Researcher: This site on the KMT5A-like N-lysine methyltransferase of Leptopilina boulardi mixes greasy side chains with acidic and basic ones. How does a 66-residue minibinder cover such a surface when burying a charge means stripping away its water?

The target sequence: MSVSTIEDIDETVFEVHFSENKSRSLVTTKFFKKDTILIEYVGELITDGIEMKKREIIYGNENFGCFVLEITFKGKKAYIDATEETIYKARLMNHSNKPNVLPFMRIINGVPRVFFKAGMDINPNTELVWNYGEKKEIALNSTSGMTPTKRKRGIHTPIVLNFVRFHRIFPSST

The starting binder: VKIELTEEEAEFVLFLLHIAFDAHRADSIRLYSEAMSAGDKEETERVTKNGRKGLGLINALRRRLQ

Backbone model:
């Protein structure tokens, strides 16, 4: 089945695994053919670089790891901030210099969103990894104690997806 | 102390923790900016430390409720 639509994303087929040092990784339970769209990097879209710098000061680098993805949108830097823990799992994928998934951007309703596709056929029980850019294995080995690492490759995901799902469960006066 | 939550209660608590995360981050940024403008290095360090601690605790609770 050639899955090329964003609506077909099903995160329930991905498991979060823990190492002995409590670092997390994301593992598929399902086979994915090369070029299948797997998952979205869900977070808050930040287009204000001053705001992002202030956030990164508060976040620090040793307690959180880096969950801020930098993208280029309309020739300017922007960011997807996935620092807040959510049910969305793409933020849990580790770095590798030999990635098996590849990021790409789509503009949907004027908003940049970042997705990952299989860069090769991926068998069940395989860890999903992608290249954070020029960052080395240090980022993989100490996510909880690391200086926040910015991705230089650019595309964003709005927090709007989180709110839309939440509102449908708890219909408030929003 | 241990609390059992229904699925609906857990989802509502996750919503509240989202509001708390946003509010605590915004408050921490405001206090940081005020301390920096005043040249108060001790307050700057205190605010960043407290900001990180609060966001970390909120995230830890969210991880446990997922």
């Amino acid at each position: 089945m050639s899955v090329s639509t964003i609506e077909d994303i099903d995160e329930t087929v991905f498991e979060v695994h823990f190492s002995e040092n409590k670092s997390r990784s994301l593992v598929t339970t399902k086979f994915f053919k090369k070029d299948t769209i797997l998952i979205e990097y869900v977070g808050e879209l930040i287009t204000d670089g001053i705001e992002m710098k202030k956030r990164e000061i508060i976040y620090g680098n040793e307690n959180f790891g880096c969950f801020v993805l930098e993208i280029t949108f309309k020739g300017k830097k922007a960011y997807i901030d996935a620092t807040e823990e959510t049910i969305y799992k793409a933020r849990l994928m580790n770095h590798s210099n030999k990635p098996n998934v590849l990021p790409f951007m789509r503009i949907i309703n004027g908003v940049p969103r970042v997705f990952f596709k299989a860069g090769m056929d991926i068998n069940p029980n395989t860890e999903l990894v992608w290249n954070y850019g020029e960052k080395k294995e240090i980022a993989l080995n100490s996510t909880s104690g690391m200086t926040p690492t910015k991705r230089k490759r650019g595309i964003h995901t709005p927090i709007v997806l989180n709110f839309v799902r939440f509102h449908r469960i708890f219909p408030s006066s929003t | 102390v241990k609390i059992e939550l229904t699925e609906e209660e857990a989802e509502f608590v996750l919503f509240l923790l989202h509001i708390a995360f946003d509010a605590h981050r915004a408050d921490s940024i405001r206090l940081y900016s005020e301390a920096m403008s005043a040249g108060d290095k001790e307050e700057t360090e205190r605010v960043t430390k407290n900001g990180r601690k609060g966001l970390g605790l909120i995230n830890a609770l969210r991880r446990r409720l997922q």

Modeller: Substitutions probe that, each variant being built on the best design so far, the incumbent, and compared with it. Every structure, gain, loss and neutral result here is computed rather than measured.

Researcher: What does Ser28Gly+Leu55Gln+Gly56Ser in the binder do to binding?

Modeller: It greatly weakens predicted binding, leaving no reliable pose. Originally Ser28 rests against target Ile58, and Leu55 against target Tyr59 and Phe64. Poorer cover for that hydrophobic patch may be responsible, but the three effects can't be separated.

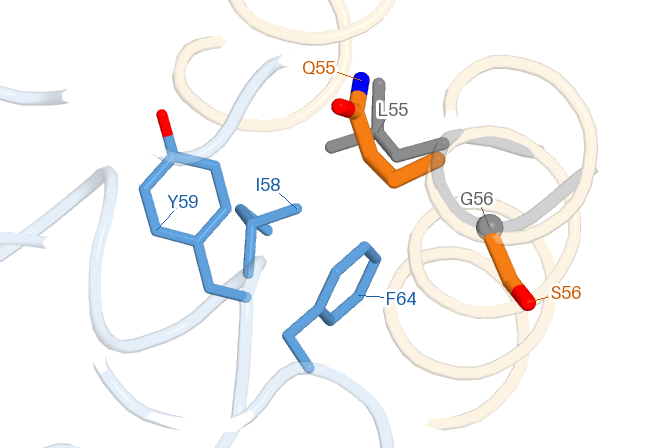
Leu55Gln+Gly56Ser is overlaid on the incumbent's pose, with old side chains gray, new ones orange, and target Ile58, Tyr59 and Phe64 blue. Dashes in these pictures mark polar contacts in a single prediction; a bond that most other predictions lack is treated as absent in the text.

Researcher: Should I expect Ser28Pro+Ile29Phe+Gln66Glu to boost binding?

Modeller: No, expect a steep decline. No convincing complex emerges. Proline may distort the first helix beside target Ile58, and phenylalanine may not fit where Ile29 meets target Lys54 and Arg55. Glutamate adds charge where Gln66 touches target Thr86 and Ile87.

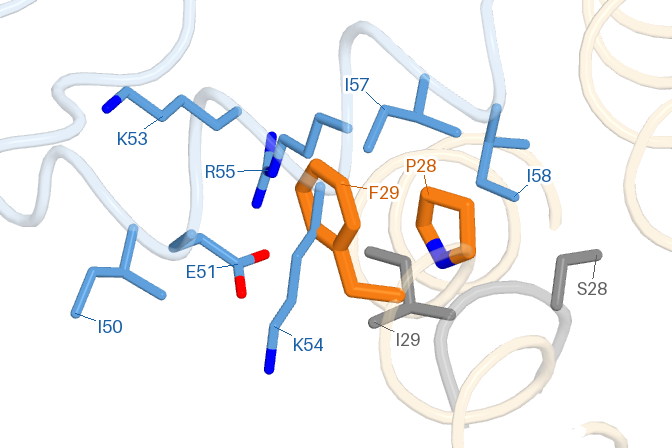
Ser28Pro+Ile29Phe is overlaid on the incumbent's pose near target Lys54, Arg55 and Ile58.

Researcher: How would binding shift with Phe15Ile+Ser33Gln+Asn59Trp?

Modeller: It would weaken sharply, by prediction. Asn59, on the second helix, hydrogen-bonds to the backbone of target Thr83 and Glu85. Tryptophan reaches target Phe64 and bonds to Glu85 but loses that double backbone grip, a plausible cost. Gln33 meets target Lys54, while position 15 has no lasting contact either way.

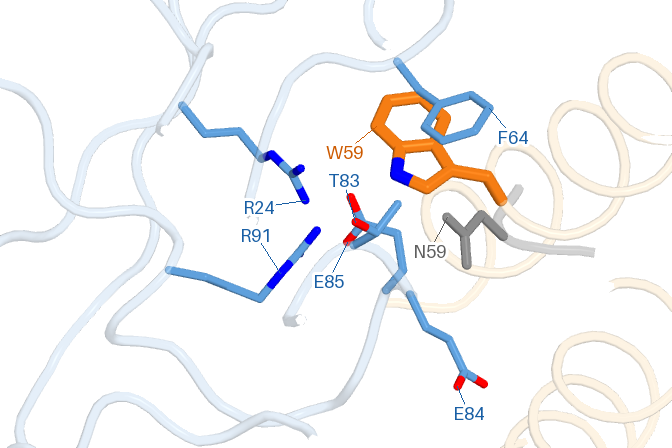
Asn59Trp is shown with target Phe64, Thr83, Glu84 and Glu85.

Researcher: Frankly, is Ile29Asn bad news for binding?

Modeller: Yes, predicted binding suffers badly, and the binder's placement becomes uncertain. Ile29 probably lies along the hydrocarbon stems of target Lys54 and Arg55. Even charged residues offer greasy surface, which polar asparagine would cover poorly.

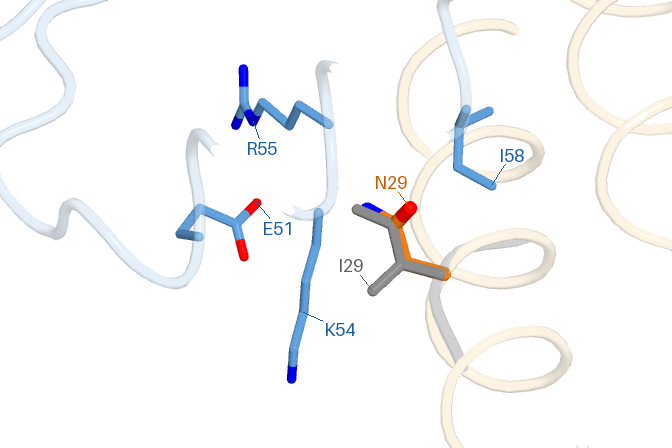
Ile29Asn is overlaid on the incumbent's pose beside target Lys54 and Arg55.

Researcher: What does Phe21Ala do?

Modeller: It greatly weakens modelled binding. The first helix's Phe21 lies against target Thr83 and Glu84, whereas alanine only grazes Glu84. Binder Arg25 also loses its hydrogen bond to target Tyr59, suggesting that the ring helps seat its neighbours.

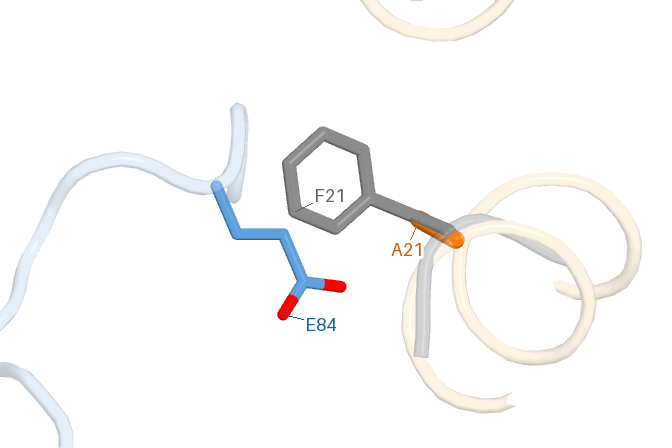
Phe21Ala is shown by target Glu84, with the old binder overlaid on the new pose.

Researcher: Should I expect a boost from Glu11Ile+Ile29Gln+Arg52Trp?

Modeller: No, expect a large decline, with no dependable pose. Glu11 has no regular partner, but position 29 again turns polar. The variant also removes Arg52, which hydrogen-bonds to the backbone of target Ile57 and Ile58 and leans on Tyr59 and Gly60. Either change could matter.

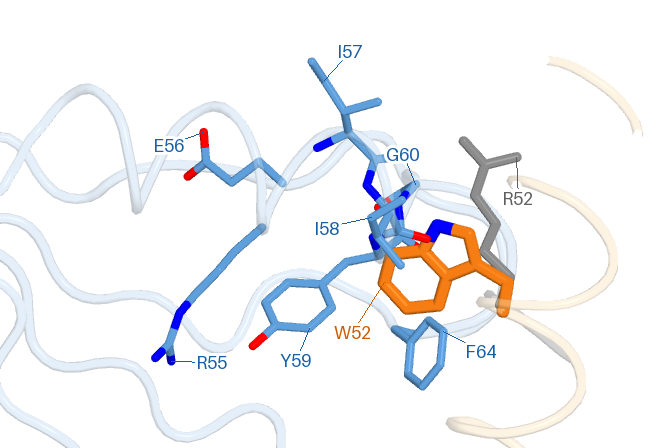
Arg52Trp is overlaid on the incumbent's pose near target Ile57, Ile58, Tyr59 and Gly60.

Researcher: How would binding shift with Arg52Asn alone?

Modeller: It would fall a long way, and the prediction offers no trustworthy pose. Arginine's long side chain seems suited to reaching backbone carbonyls at the end of the target's helix. Asparagine can donate hydrogen bonds too, but is probably too short.

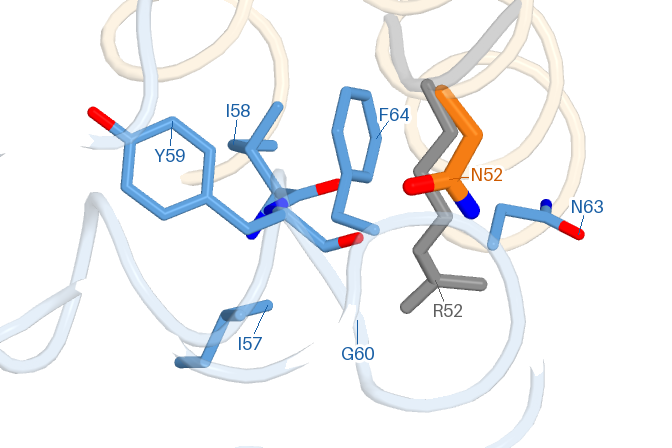
Arg52Asn is overlaid on the incumbent's pose beside target Ile57, Ile58 and Gly60.

Researcher: Is Glu34Ala bad news?

Modeller: No, the predicted news is neutral. Neither side chain at this first-helix position engages the target consistently. Neighbouring Ser33 gains a hydrogen bond to target Lys54 without evident benefit, and the starting design remains the incumbent.

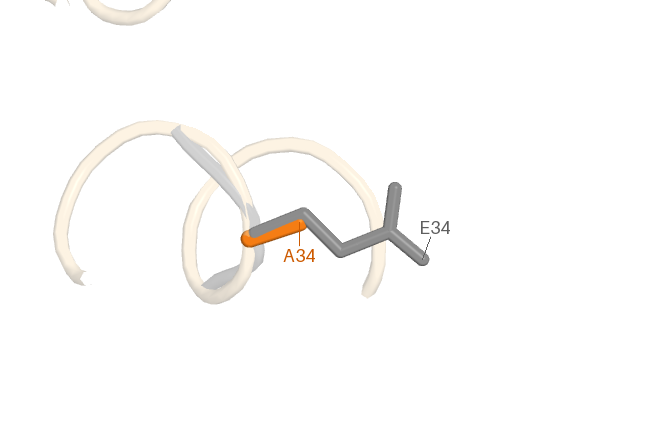
Glu34Ala is shown with the old binder overlaid on the new pose and no target residue near enough to draw.

Researcher: What does Asp22Arg do to binding?

Modeller: It strengthens predicted binding and is carried forward in a new incumbent. Asp22, on the first helix, sits near target Glu44 and Glu84. Arginine forms salt bridges with both, presumably turning repulsion into attraction, although binder Arg62 gives up its own bridge to Glu84.

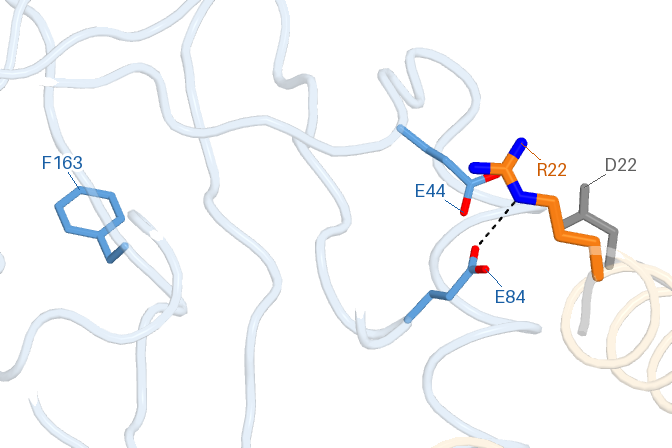
Asp22Arg is shown with target Glu44, Glu84 and Phe163.

Researcher: Should I expect Phe21His to boost binding?

Modeller: No, expect a decline. Histidine keeps contact with target Glu84 but not Thr83, the pose shifts, and binder Leu55 parts from target Phe64. Taken with alanine, this suggests the position needs phenylalanine's nonpolar bulk.

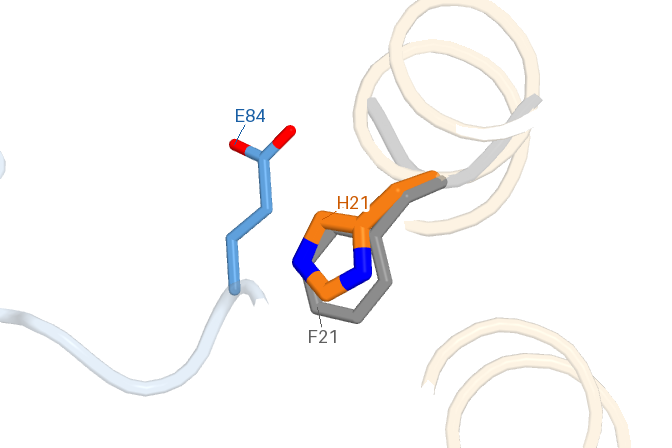
Phe21His is shown by target Glu84, with the old binder overlaid on the new pose.

Researcher: How would binding shift if the binder took on Arg25Met+Leu55Phe+Asn59Gln?

Modeller: It is predicted to weaken greatly. Methionine still touches target Arg55 and Tyr59 but loses Arg25's salt bridge to target Glu44 and hydrogen bond to Tyr59. Phe55 trades target Tyr59 for Ile58, while Gln59 preserves both backbone bonds. I suspect the lost arginine, though it isn't changed alone.

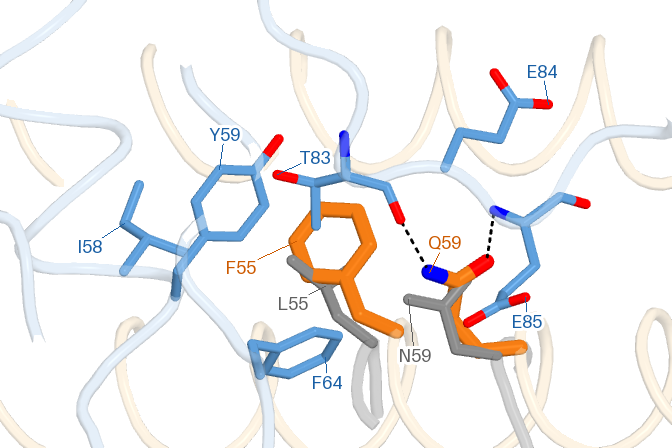
Leu55Phe+Asn59Gln is shown with target Ile58, Tyr59, Phe64, Thr83 and Glu85.

Researcher: Is Phe21Gln+Ser28Val+Leu55Gly bad news for binding?

Modeller: Yes, modelled binding suffers severely, with no credible docked arrangement. The ring against target Thr83 and Glu84 goes, as does the leucine against target Tyr59 and Phe64, so both helices probably lose support. Valine's effect beside target Ile58 is unclear.

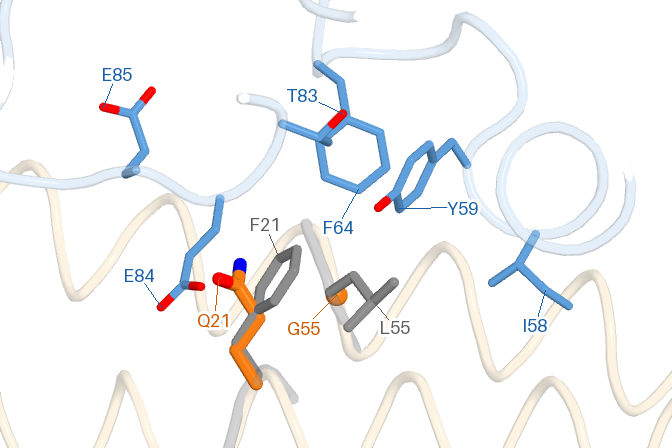
Phe21Gln+Leu55Gly is overlaid on the incumbent's pose near target Tyr59, Phe64, Thr83 and Glu84.

Researcher: What does Gly51Pro do?

Modeller: It weakens predicted binding. Both residues only brush target Ile58, but adjacent binder Arg52 loses a hydrogen bond to the backbone of target Tyr59. Proline lacks a backbone amide hydrogen and may disturb the second helix.

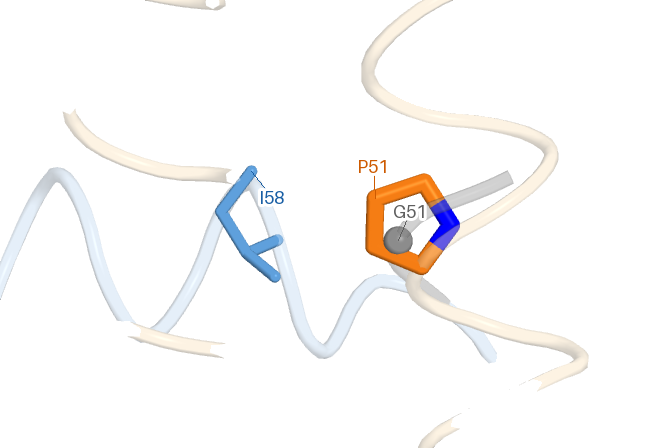
Gly51Pro is shown beside target Ile58.

Researcher: Should I expect Gly56His to boost binding?

Modeller: No, expect essentially no change. Histidine settles against target Phe64, which glycine hardly reaches. The contacts don't explain why that brings no gain, and the incumbent keeps glycine.

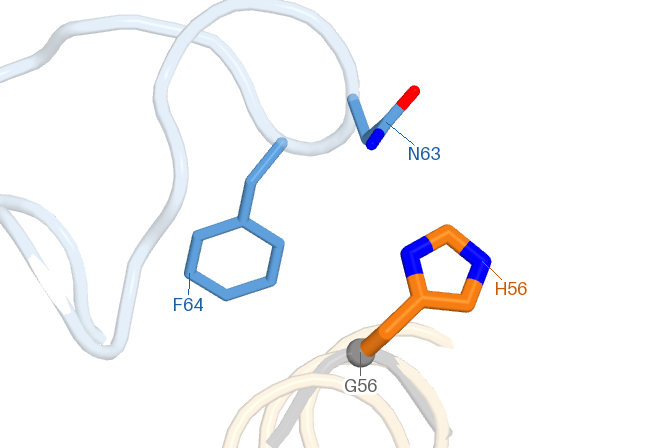
Gly56His is shown with target Asn63 and Phe64.

Researcher: How would binding shift with Thr48Ile+Arg62Leu+Gln66Leu?

Modeller: It is predicted to strengthen, and all three join Arg22 in the incumbent. On the second helix, Ile48 nestles against target Ile57, which threonine only skims, and Leu62 stays against target Glu85 without arginine's backbone bond. Terminal Leu66 swaps a bond to target Thr86's backbone for contact with Glu85, Thr86 and Ile87. Added nonpolar packing may outweigh the lost bonds, but the credit belongs to the set.

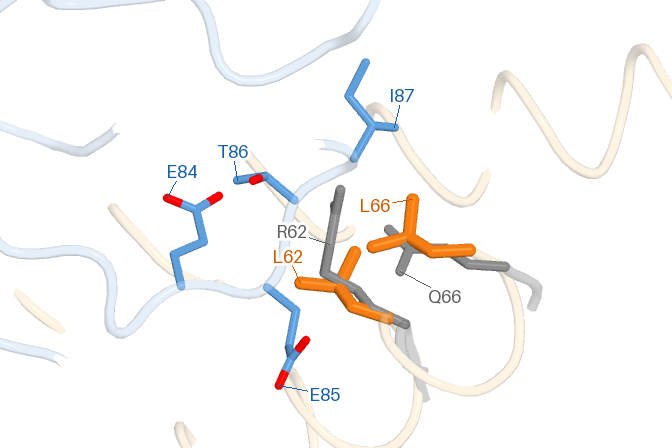
Arg62Leu+Gln66Leu is shown by target Glu85, Thr86 and Ile87, with the old binder overlaid on the new pose.

Researcher: Is Glu11Thr+His18Tyr+Arg25Val bad news?

Modeller: Yes, predicted binding suffers. Tyrosine touches target Glu84 and Thr86 but lacks His18's hydrogen bond to Glu84. Valine retains contact with target Arg55 while losing Arg25's bridges to target Glu44 and Asp81 and its bond to Tyr59. Position 11 stays unengaged, so the lost polar pairings seem the likeliest cause.

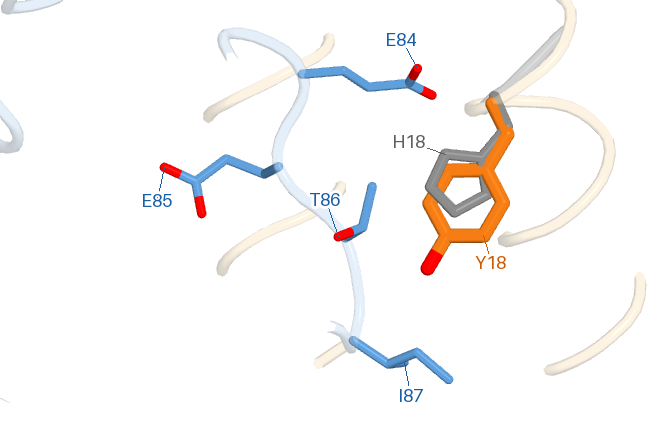
His18Tyr is shown by target Glu84 and Thr86, with the old binder overlaid on the new pose.

Researcher: Which design is best overall?

Modeller: The one carrying Asp22Arg+Thr48Ile+Arg62Leu+Gln66Leu, predicted to bind far better than the start.

Its sequence: VKIELTEEEAEFVLFLLHIAFRAHRADSIRLYSEAMSAGDKEETERVIKNGRKGLGLINALLRRLL

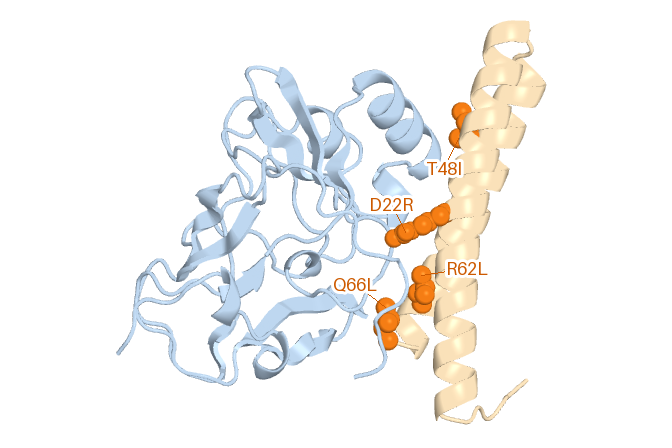
The whole final complex is shown with the target pale blue, the binder pale orange, and side chains that differ from the start as orange spheres.

Researcher: What does this target want from a binder?

Modeller: The predictions favor positive charge facing the target's acidic cluster of Glu44, Asp81 and Glu84. Binder Arg22, which bridges only Glu84 in the final design, has direct support. Single substitutions also argue for a large nonpolar ring at binder position 21, a hydrophobic side chain like isoleucine at 29, and arginine at 52 to reach the target's backbone.

Less directly, combined substitutions favor keeping the binder's polar contacts from His18, Arg25 and Asn59, small Ser28, and Leu55 against target Tyr59 and Phe64. Aliphatic side chains at binder positions 48, 62 and 66 are favored as a group.

The predictions discourage an acid facing the acidic cluster, proline within the helices, and shrinking the hydrophobic anchors or making them polar. An extra contact alone need not help, so they favor adding packing at the edges while preserving the central anchors and their hydrogen bonds.